The target is PTS sugar transporter subunit IIB from unclassified Anaerolineae, possibly a single domain of it.

Target sequence: MEIKTACGAGQGSSLVLRMWTEDVVKEMGIEARVESMDVSAARSAKCDLVLTSKALVEVVSSPNHETRWVTNYIDKVSIREQLEAFCDGHGISYKKKGE

Starting antibody Fv, numbered sequentially along each chain: VH: EVQLVQSGAEVKKPGASVKVSCKASGYDFTGGLLYWVRQAPGQGLEWIGEIIPVINEKNFNEKFKSRATLTVDTSTSTAYLELSSLRSEDTAVYYCARYSNFKYWGQGTLVTVSS VL: DIQMTQSPSSLSASVGDRVTITCKASQNINLLLAWFQQKPGKAPKGLIRSASTLLSGVPSRFSGSGSGTDFTLTISSLQPEDFATYYCQQHSSFPYTFGQGTKVEIK

The two are predicted to dock like this:
Amino acid sequence: MEIKTACGAGQGSSLVLRMWTEDVVKEMGIEARVESMDVSAARSAKCDLVLTSKALVEVVSSPNHETRWVTNYIDKVSIREQLEAFCDGHGISYKKKGE
Amino acid sequence: EVQLVQSGAEVKKPGASVKVSCKASGYDFTGGLLYWVRQAPGQGLEWIGEIIPVINEKNFNEKFKSRATLTVDTSTSTAYLELSSLRSEDTAVYYCARYSNFKYWGQGTLVTVSS
Amino acid sequence: DIQMTQSPSSLSASVGDRVTITCKASQNINLLLAWFQQKPGKAPKGLIRSASTLLSGVPSRFSGSGSGTDFTLTISSLQPEDFATYYCQQHSSFPYTFGQGTKVEIK
């Protein structure tokens, strides 16, 4: 699956969210490509999921992808909750916390 | 209730600048995005550009990029469009709008450029 | 720039008529199209986003369809308040261009 991260300048970069999201994807044992991208590019991106912030969710939402937002870019719990919800909605199996 | 209230009509001479304000209320101004559109008398709609307040990111129609400045003041929940080097063809009603919801537009600001 | 071409540029219709307006994009914009209504002296009002999603408070007689390059706005039974100019706008790439408009007039 294809996951894009888009964040605001005040939160550092989409790189930080990308790195944490990659960690969570590995811990969940799911096959995904995670890339960071600019907010403007995320609006038209064709992918499975865009992860963003609450402030940007309306900006990046599009029929070209599912959009979810996290409360904290450095909080793996927030990221995992959104990835679990996405996987559950699409019938994708994953490893539970603590394996 | 979401509202976008714009500044009043302006009359300018060619070569001058104009600054139109758009005051937002009823939502978190730092969330979402505002864009600007203009309409010359009897003509269609033309997209000028946009600003994303939380990251201060701006995107422009290249036609306006050299003359247009988009800013925000988050303490007053106000967005601004400044257009410099005005010409008679810049005579138009200028609108601000909230991007993702398109339901909310400012009332428009008529800018008349004449000698 | 993506060119948006509306057809017709104007039409005359009676209350109760079914009205169809088309919008053609010069390249694939997927579903990234919005429809607007504008009455004289008023700001535009959004009707539809993402080609077919009706905005809240918009009457159900309005509907949108299409994808890719060809899009349609339909008013199933025209009402007196629907006499206005209608615009499409693409949100696929900058600049976010509008169609030239379609004026719906009373017959």
């Amino acid at each position: 699956m294809e996951i894009k991260t888009a964040c605001g300048a005040g939160q550092g970069s989409s790189l930080v969210l990308r790195m944490w999201t990659e960690d969570v994807v590995k811990e969940m044992g799911i096959e995904a490509r995670v890339e960071s991208m600019d907010v403007s590019a995320a609006r038209s991106a064709k992918c499975d999921l865009v992860l963003t912030s609450k402030a940007l969710v309306e900006v990046v939402s599009s029929p070209n992808h599912e959009t979810r937002w996290v409360t904290n870019y450095i909080d793996k719990v927030s990221i995992r909750e959104q990835l679990e919800a996405f996987c559950d909605g699409h019938g994708i199996s994953y490893k539970k916390k603590g394996e | 209730e979401v509202q976008l209230v714009q500044s009043g009509a302006e009359v300018k001479k060619p070569g001058a600048s104009v600054k139109v304000s758009c005051k937002a209320s009823g939502y978190d101004f730092t969330g979402g995005l505002l864009y600007w559109v203009r309409q010359a008398p009897g003509q269609g709609l033309e997209w000028i550009g946009e600003i994303i307040p939380v990251i201060n990111e701006k995107n422009f129609n290249e036609k306006f990029k050299s003359r247009a400045t988009l800013t925000v003041d988050t303490s007053t929940s106000t967005a601004y469009l400044e257009l410099s080097s005005l010409r008679s063809e810049d005579t138009a009603v200028y609108y601000c709008a909230r991007y993702s919801n398109f339901k909310y537009w400012g009332q428009g600001t008529l800018v008349t450029v004449s000698s | 720039d993506i060119q948006m071409t509306q057809s017709p540029s104007s039409l005359s219709a009676s209350v109760g008529d079914r009205v169809t307006i088309t919008c053609k994009a010069s390249q694939n914009i997927n579903l990234l199209l919005a429809w607007f209504q504008q009455k004289p002296g008023k700001a535009p009002k959004g009707l539809i986003r993402s080609a077919s999603t009706l905005l809240s408070g918009v009457p159900s007689r309005f509907s949108g369809s299409g994808s890719g390059t060809d899009f349609t706005l339909t008013i199933s039974s025209l009402q007196p308040e629907d006499f206005a100019t209608y615009y499409c706008q693409q949100h696929s790439s900058f600049p976010y261009t509008f169609g030239q408009g379609t004026k719906v007039e009373i017959k």

All structures and changes in binding described here come from computation, not measurement.

Light-chain F94, in CDR-L3, packs against the target's helical S40. What does F94Y do?

Prediction: The modelled interaction gets much weaker, and the starting design remains the baseline. The variant has no reliable pose. Tyrosine adds only a hydroxyl, which may lack room or a hydrogen-bond partner here.

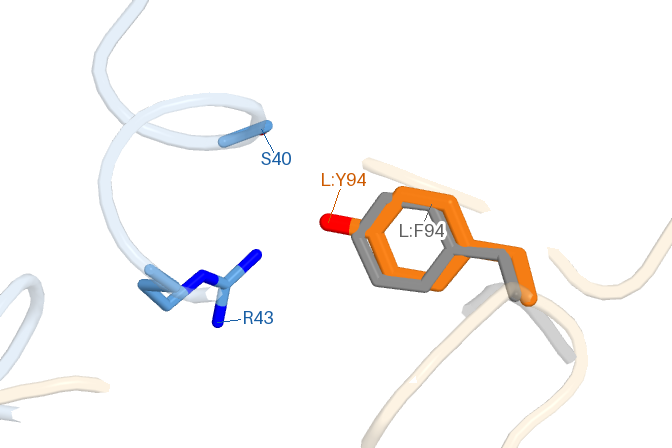
Light-chain F94Y overlaid on the baseline pose near target S40 and R43, with the old side chain gray, the new one orange and target residues blue. These views use one predicted model apiece and draw its polar contacts as dashes; the discussion ignores those that don't recur across predictions.

Light-chain S50, in CDR-L2, rests against P63 in a target loop. How does S50D fare?

Prediction: It strengthens the modelled interaction and becomes the baseline. Aspartate still packs on P63, so the contacts do not explain the gain.

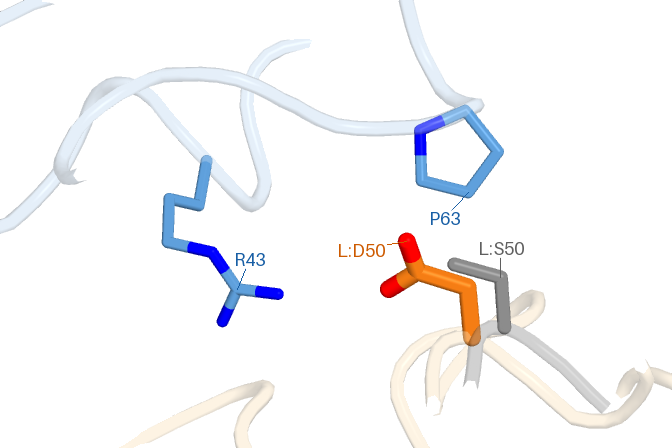
Light-chain S50D with target R43 and P63.

Heavy-chain I55, in CDR-H2, sits against the target's G8 and V39. What follows from I55F?

Prediction: The modelled interaction weakens sharply, and the replacement is dropped. No dependable pose emerges. Packing against glycine means lying close to the target's backbone, probably leaving little space for a larger side chain.

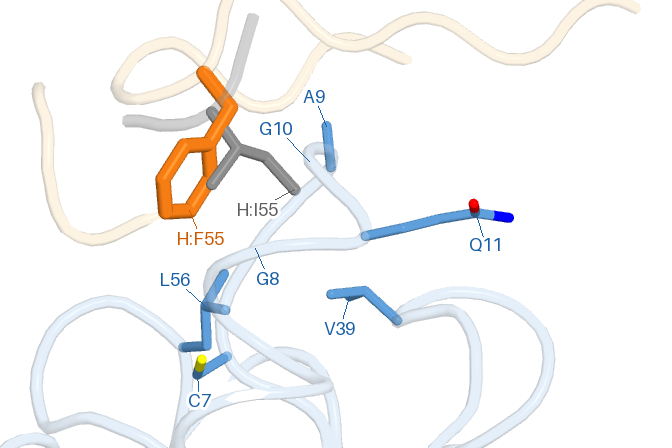
Heavy-chain I55F with the target's C7 to Q11 stretch, V39 and L56.

Light-chain L32, in CDR-L1, touches the target's S44 and P63. What is the effect of L32W?

Prediction: A much weaker modelled interaction leaves the baseline unchanged. The variant cannot be placed with confidence. Tryptophan can stack well on proline, but may be too bulky between this helix and loop.

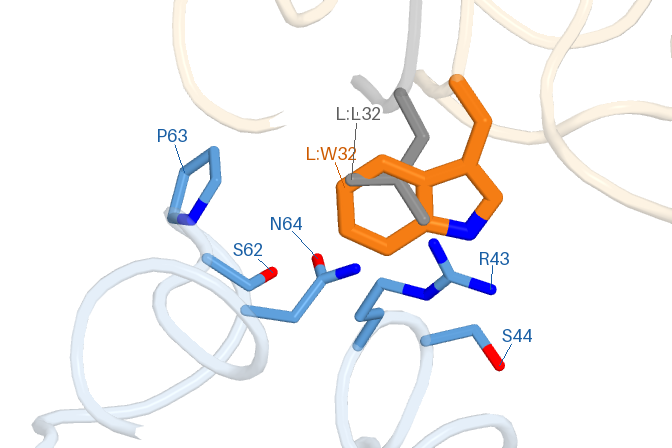
Light-chain L32W with target R43, S44 and S62 to N64.

Heavy-chain S100, in CDR-H3, hydrogen-bonds to and packs against the target's E58. What happens with S100Y?

Prediction: The modelled interaction gets stronger, and this variant is the new baseline. Tyrosine gives up the hydrogen bond but covers both E58 and S61. Heavy-chain Y99 also gains packing on target V59, and light-chain S92 a backbone hydrogen bond to target S44. The broader contact probably outweighs the lost bond.

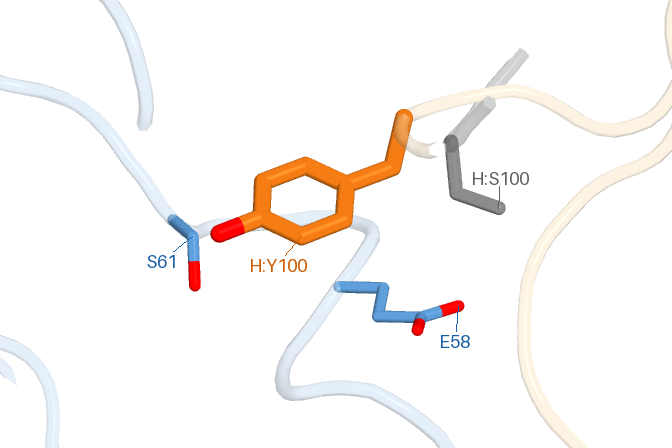
Heavy-chain S100Y with target E58 and S61.

Heavy-chain G31, in CDR-H1, only grazes the target's A55. What does G31H bring?

Prediction: The baseline takes up this replacement, as the modelled interaction grows stronger. Histidine packs on the target's helical K54 and A55, apparently using surface that glycine, with no side chain, leaves uncovered.

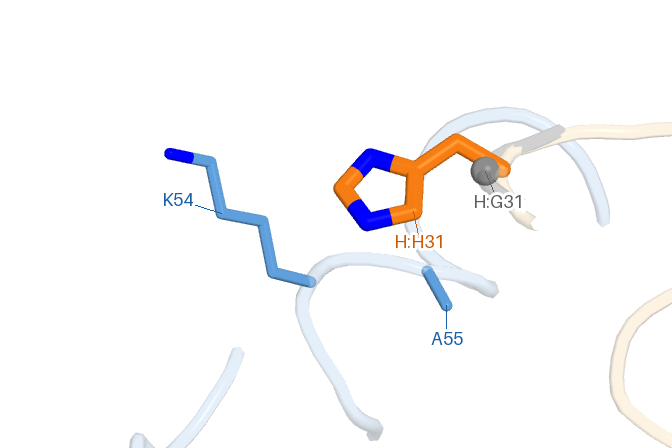
Heavy-chain G31H with target K54 and A55.

Heavy-chain I55 still lies against the target's G8 and V39. How does I55K compare?

Prediction: The modelled interaction is far weaker, so isoleucine stays. No convincing pose is found. Lysine may bury a charge, and taken with phenylalanine, the result suggests a need for a compact nonpolar side chain.

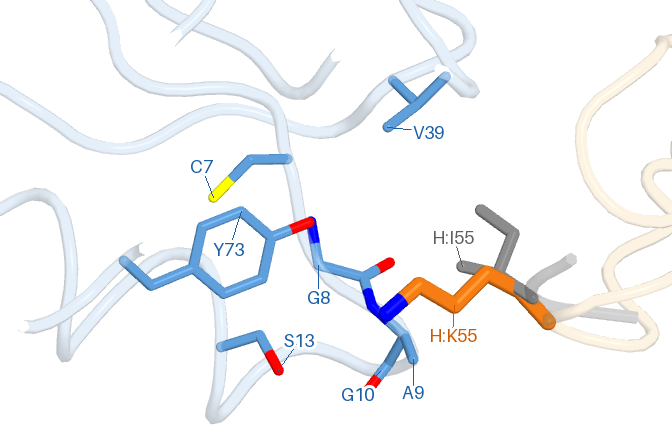
Heavy-chain I55K overlaid on the baseline pose near target C7 to G10, S13, V39 and Y73.

Heavy-chain N59, in CDR-H2, makes only faint contact with the target's S40 in this baseline. What comes of N59Y?

Prediction: The modelled interaction is about the same, and the baseline holds. Tyrosine packs on S40, but light-chain F94 loses its own contact there. One ring seems simply to take over from the other.

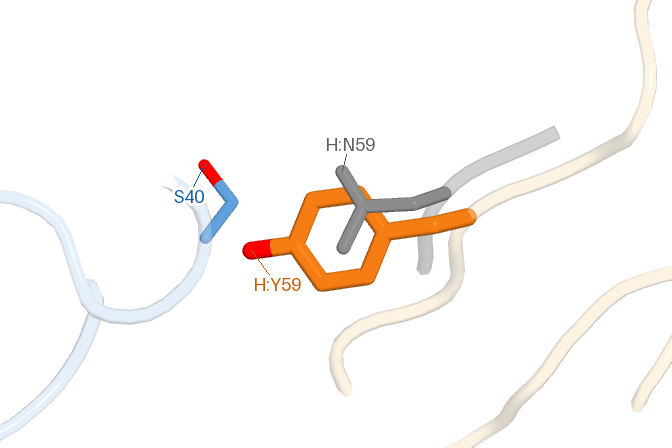
Heavy-chain N59Y with target S40.

Heavy-chain Y100 covers the target's E58 and S61. What does removing its hydroxyl with Y100F do?

Prediction: Little changes in the modelled interaction, and tyrosine is kept. Phenylalanine packs on the same residues, suggesting that the ring supplies the benefit and the hydroxyl is dispensable.

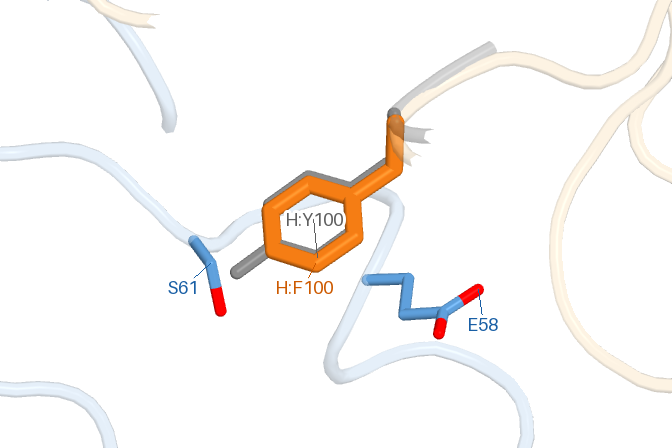
Heavy-chain Y100F with target E58 and S61.

Light-chain L32 lies against the target's S44 and P63. What about L32Y?

Prediction: This variant has a much weaker modelled interaction and is set aside. Its pose is uncertain. Tyrosine is smaller than tryptophan, but its rigid ring may still not fit.

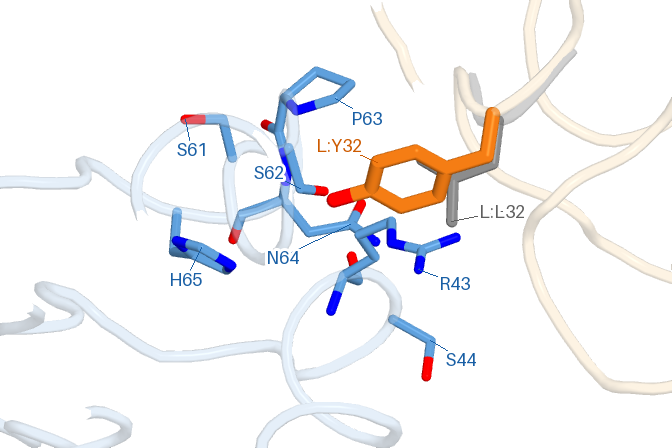
Light-chain L32Y overlaid on the baseline pose near target R43, S44 and S61 to H65.

Heavy-chain Y99, in CDR-H3, both hydrogen-bonds to and packs against the target's R43. What results from Y99V?

Prediction: The modelled interaction becomes far weaker, and Y99 stays. Valine makes no consistent target contact, and the pose shifts. Heavy-chain Y100 loses target S61, and light-chain Y96 stops packing on R43. The large tyrosine ring seems to support its neighbours' contacts as well as its own.

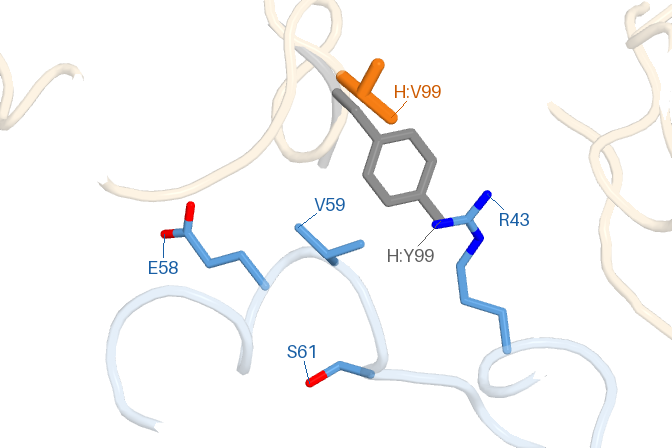
Heavy-chain Y99V with target R43, E58, V59 and S61.

Light-chain D50 packs on the target's P63. How does D50F turn out?

Prediction: Aspartate is retained, since the modelled interaction weakens greatly. The variant has no trustworthy pose. Serine and aspartate both fit here, so the ring may be too large or too nonpolar.

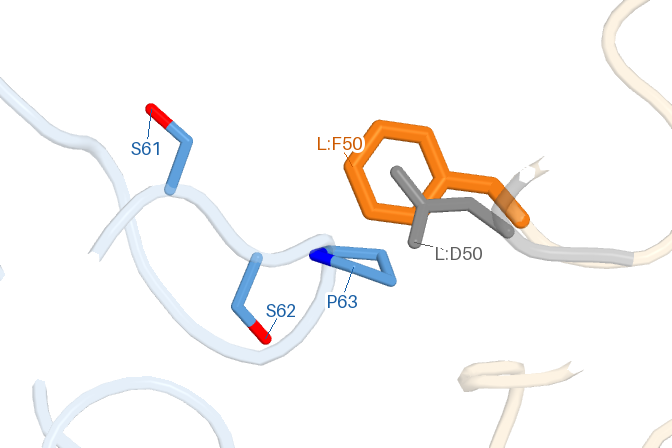
Light-chain D50F overlaid on the baseline pose near target S61, S62 and P63.

Heavy-chain G32, in CDR-H1, forms a backbone-to-backbone hydrogen bond with the target's A55. What does G32R do?

Prediction: A far weaker modelled interaction rules it out, and no reliable pose remains. Glycine probably lets the backbones approach closely, leaving no space for arginine despite the target's negatively charged E58 nearby.

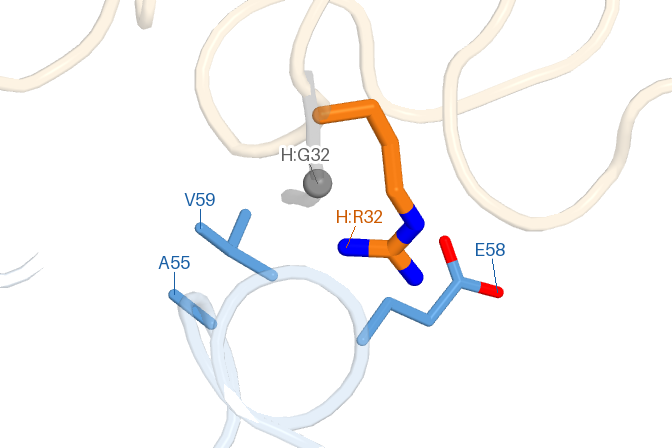
Heavy-chain G32R with target A55, E58 and V59.

Light-chain L31, in CDR-L1, leans on the target's P63. What is the outcome of L31S?

Prediction: The modelled interaction is essentially unchanged, and the baseline keeps leucine. Serine hardly reaches P63, so this contact appears to contribute little, perhaps because light-chain L32 and D50 also meet the proline.

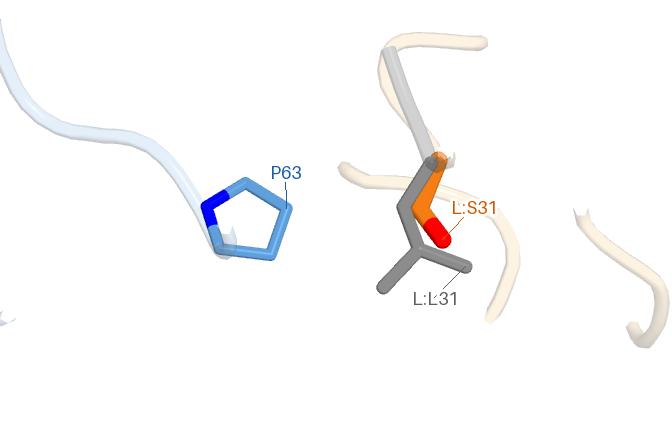
Light-chain L31S with target P63.

Heavy-chain Y99 engages the target's R43 through packing and a hydrogen bond. How does Y99H perform?

Prediction: The modelled interaction gets much weaker, so the baseline stands. Histidine keeps both kinds of contact with R43, yet light-chain Y96 loses its packing there, as it does with valine. Tyrosine's full size may be needed to position R43, though the contacts only partly explain so large a loss.

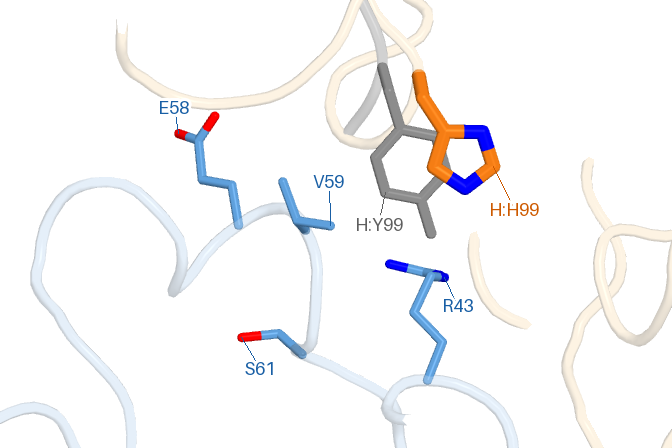
Heavy-chain Y99H with target R43, E58, V59 and S61.

Heavy-chain I52, in CDR-H2, packs against the target's helical V59. What follows from I52F?

Prediction: The replacement greatly weakens the modelled interaction and is discarded. The variant's placement is unreliable. Both side chains are nonpolar, so the ring's size or shape is the likely difficulty.

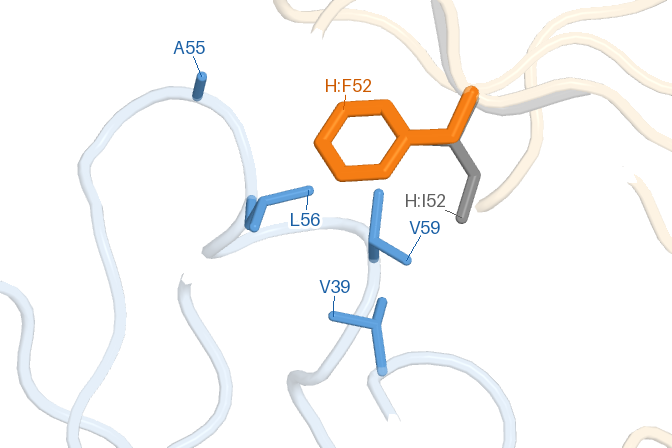
Heavy-chain I52F overlaid on the baseline pose near target V39, A55, L56 and V59.

Light-chain L32 contacts the target's S44 and P63. What happens with L32F?

Prediction: Leucine stays, because the modelled interaction is again far weaker, with no settled pose. Phenylalanine has no polar group, so aromatic bulk is the likeliest problem it shares with tyrosine and tryptophan.

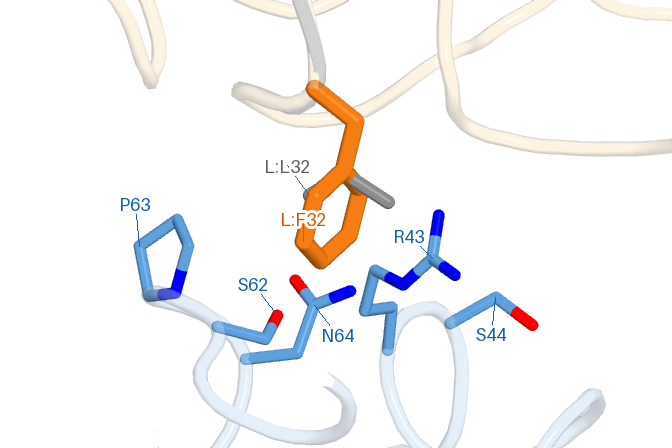
Light-chain L32F overlaid on the baseline pose near target R43, S44 and S62 to N64.

Heavy-chain E57, in CDR-H2, just brushes the target's V39 and S40. What does E57Q do?

Prediction: The modelled interaction strengthens, making this variant the baseline. Glutamine hydrogen-bonds to the target's D38 and S40, and heavy-chain N59 gains a hydrogen bond to S40. A neutral amide probably removes repulsion from D38, and it can donate hydrogen bonds where a carboxylate cannot.

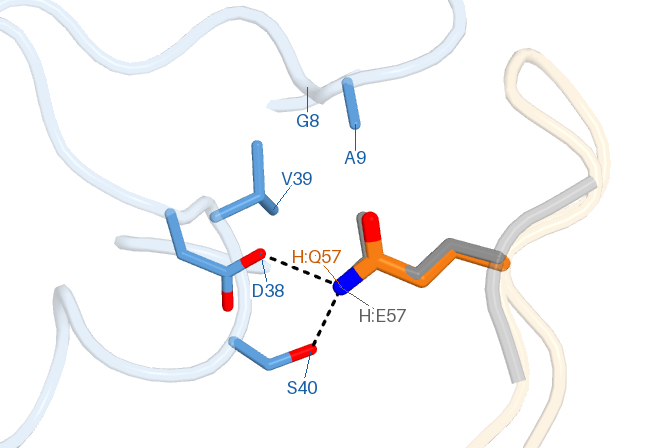
Heavy-chain E57Q with target G8, A9, D38, V39 and S40.

The best design combines heavy-chain G31H/E57Q/S100Y with light-chain S50D. Its modelled interaction is much stronger than that of the starting design, and its interface is predicted with confidence.

Final sequence: VH: EVQLVQSGAEVKKPGASVKVSCKASGYDFTHGLLYWVRQAPGQGLEWIGEIIPVINQKNFNEKFKSRATLTVDTSTSTAYLELSSLRSEDTAVYYCARYYNFKYWGQGTLVTVSS VL: DIQMTQSPSSLSASVGDRVTITCKASQNINLLLAWFQQKPGKAPKGLIRDASTLLSGVPSRFSGSGSGTDFTLTISSLQPEDFATYYCQQHSSFPYTFGQGTKVEIK

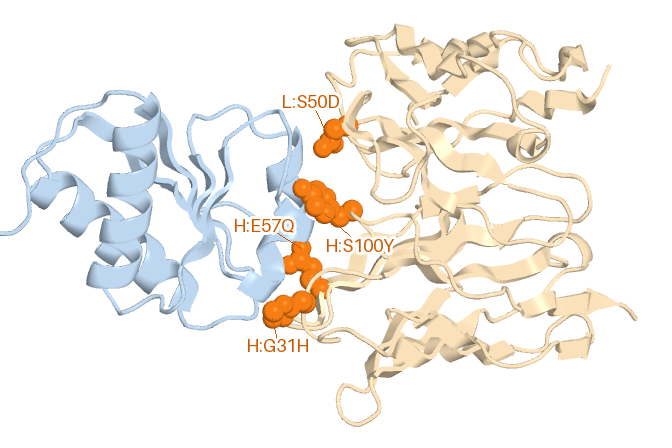
The whole final complex, with the target pale blue, the binder pale orange and side chains that differ from the start as orange spheres.

The predictions favor a binder that holds the target's R43 with tyrosines at heavy-chain 99 and light-chain 96, and meets E58 with a salt bridge from heavy-chain R98, although only position 99 of these was varied. They favor glycine at heavy-chain 32 against the A55 backbone, and branched aliphatic side chains in the apparently tight sites: heavy-chain I52 on V59, heavy-chain I55 on G8 and V39, and light-chain L32 on P63.

Added bulk is favored where there seems to be free surface, with histidine at heavy-chain 31 over the target's K54 and A55, and tyrosine or phenylalanine at heavy-chain 100 over E58 and S61. The preferred polar choices are neutral glutamine at heavy-chain 57, beside the target's D38 and S40, and aspartate at light-chain 50, beside P63. Light-chain 31 and heavy-chain 59 tolerate the replacements tried.

The predictions argue against aromatic rings at heavy-chain 52 and 55 or light-chain 32 and 50, long positive side chains at heavy-chain 32 and 55, a smaller residue at heavy-chain 99, and a hydroxyl added to light-chain F94.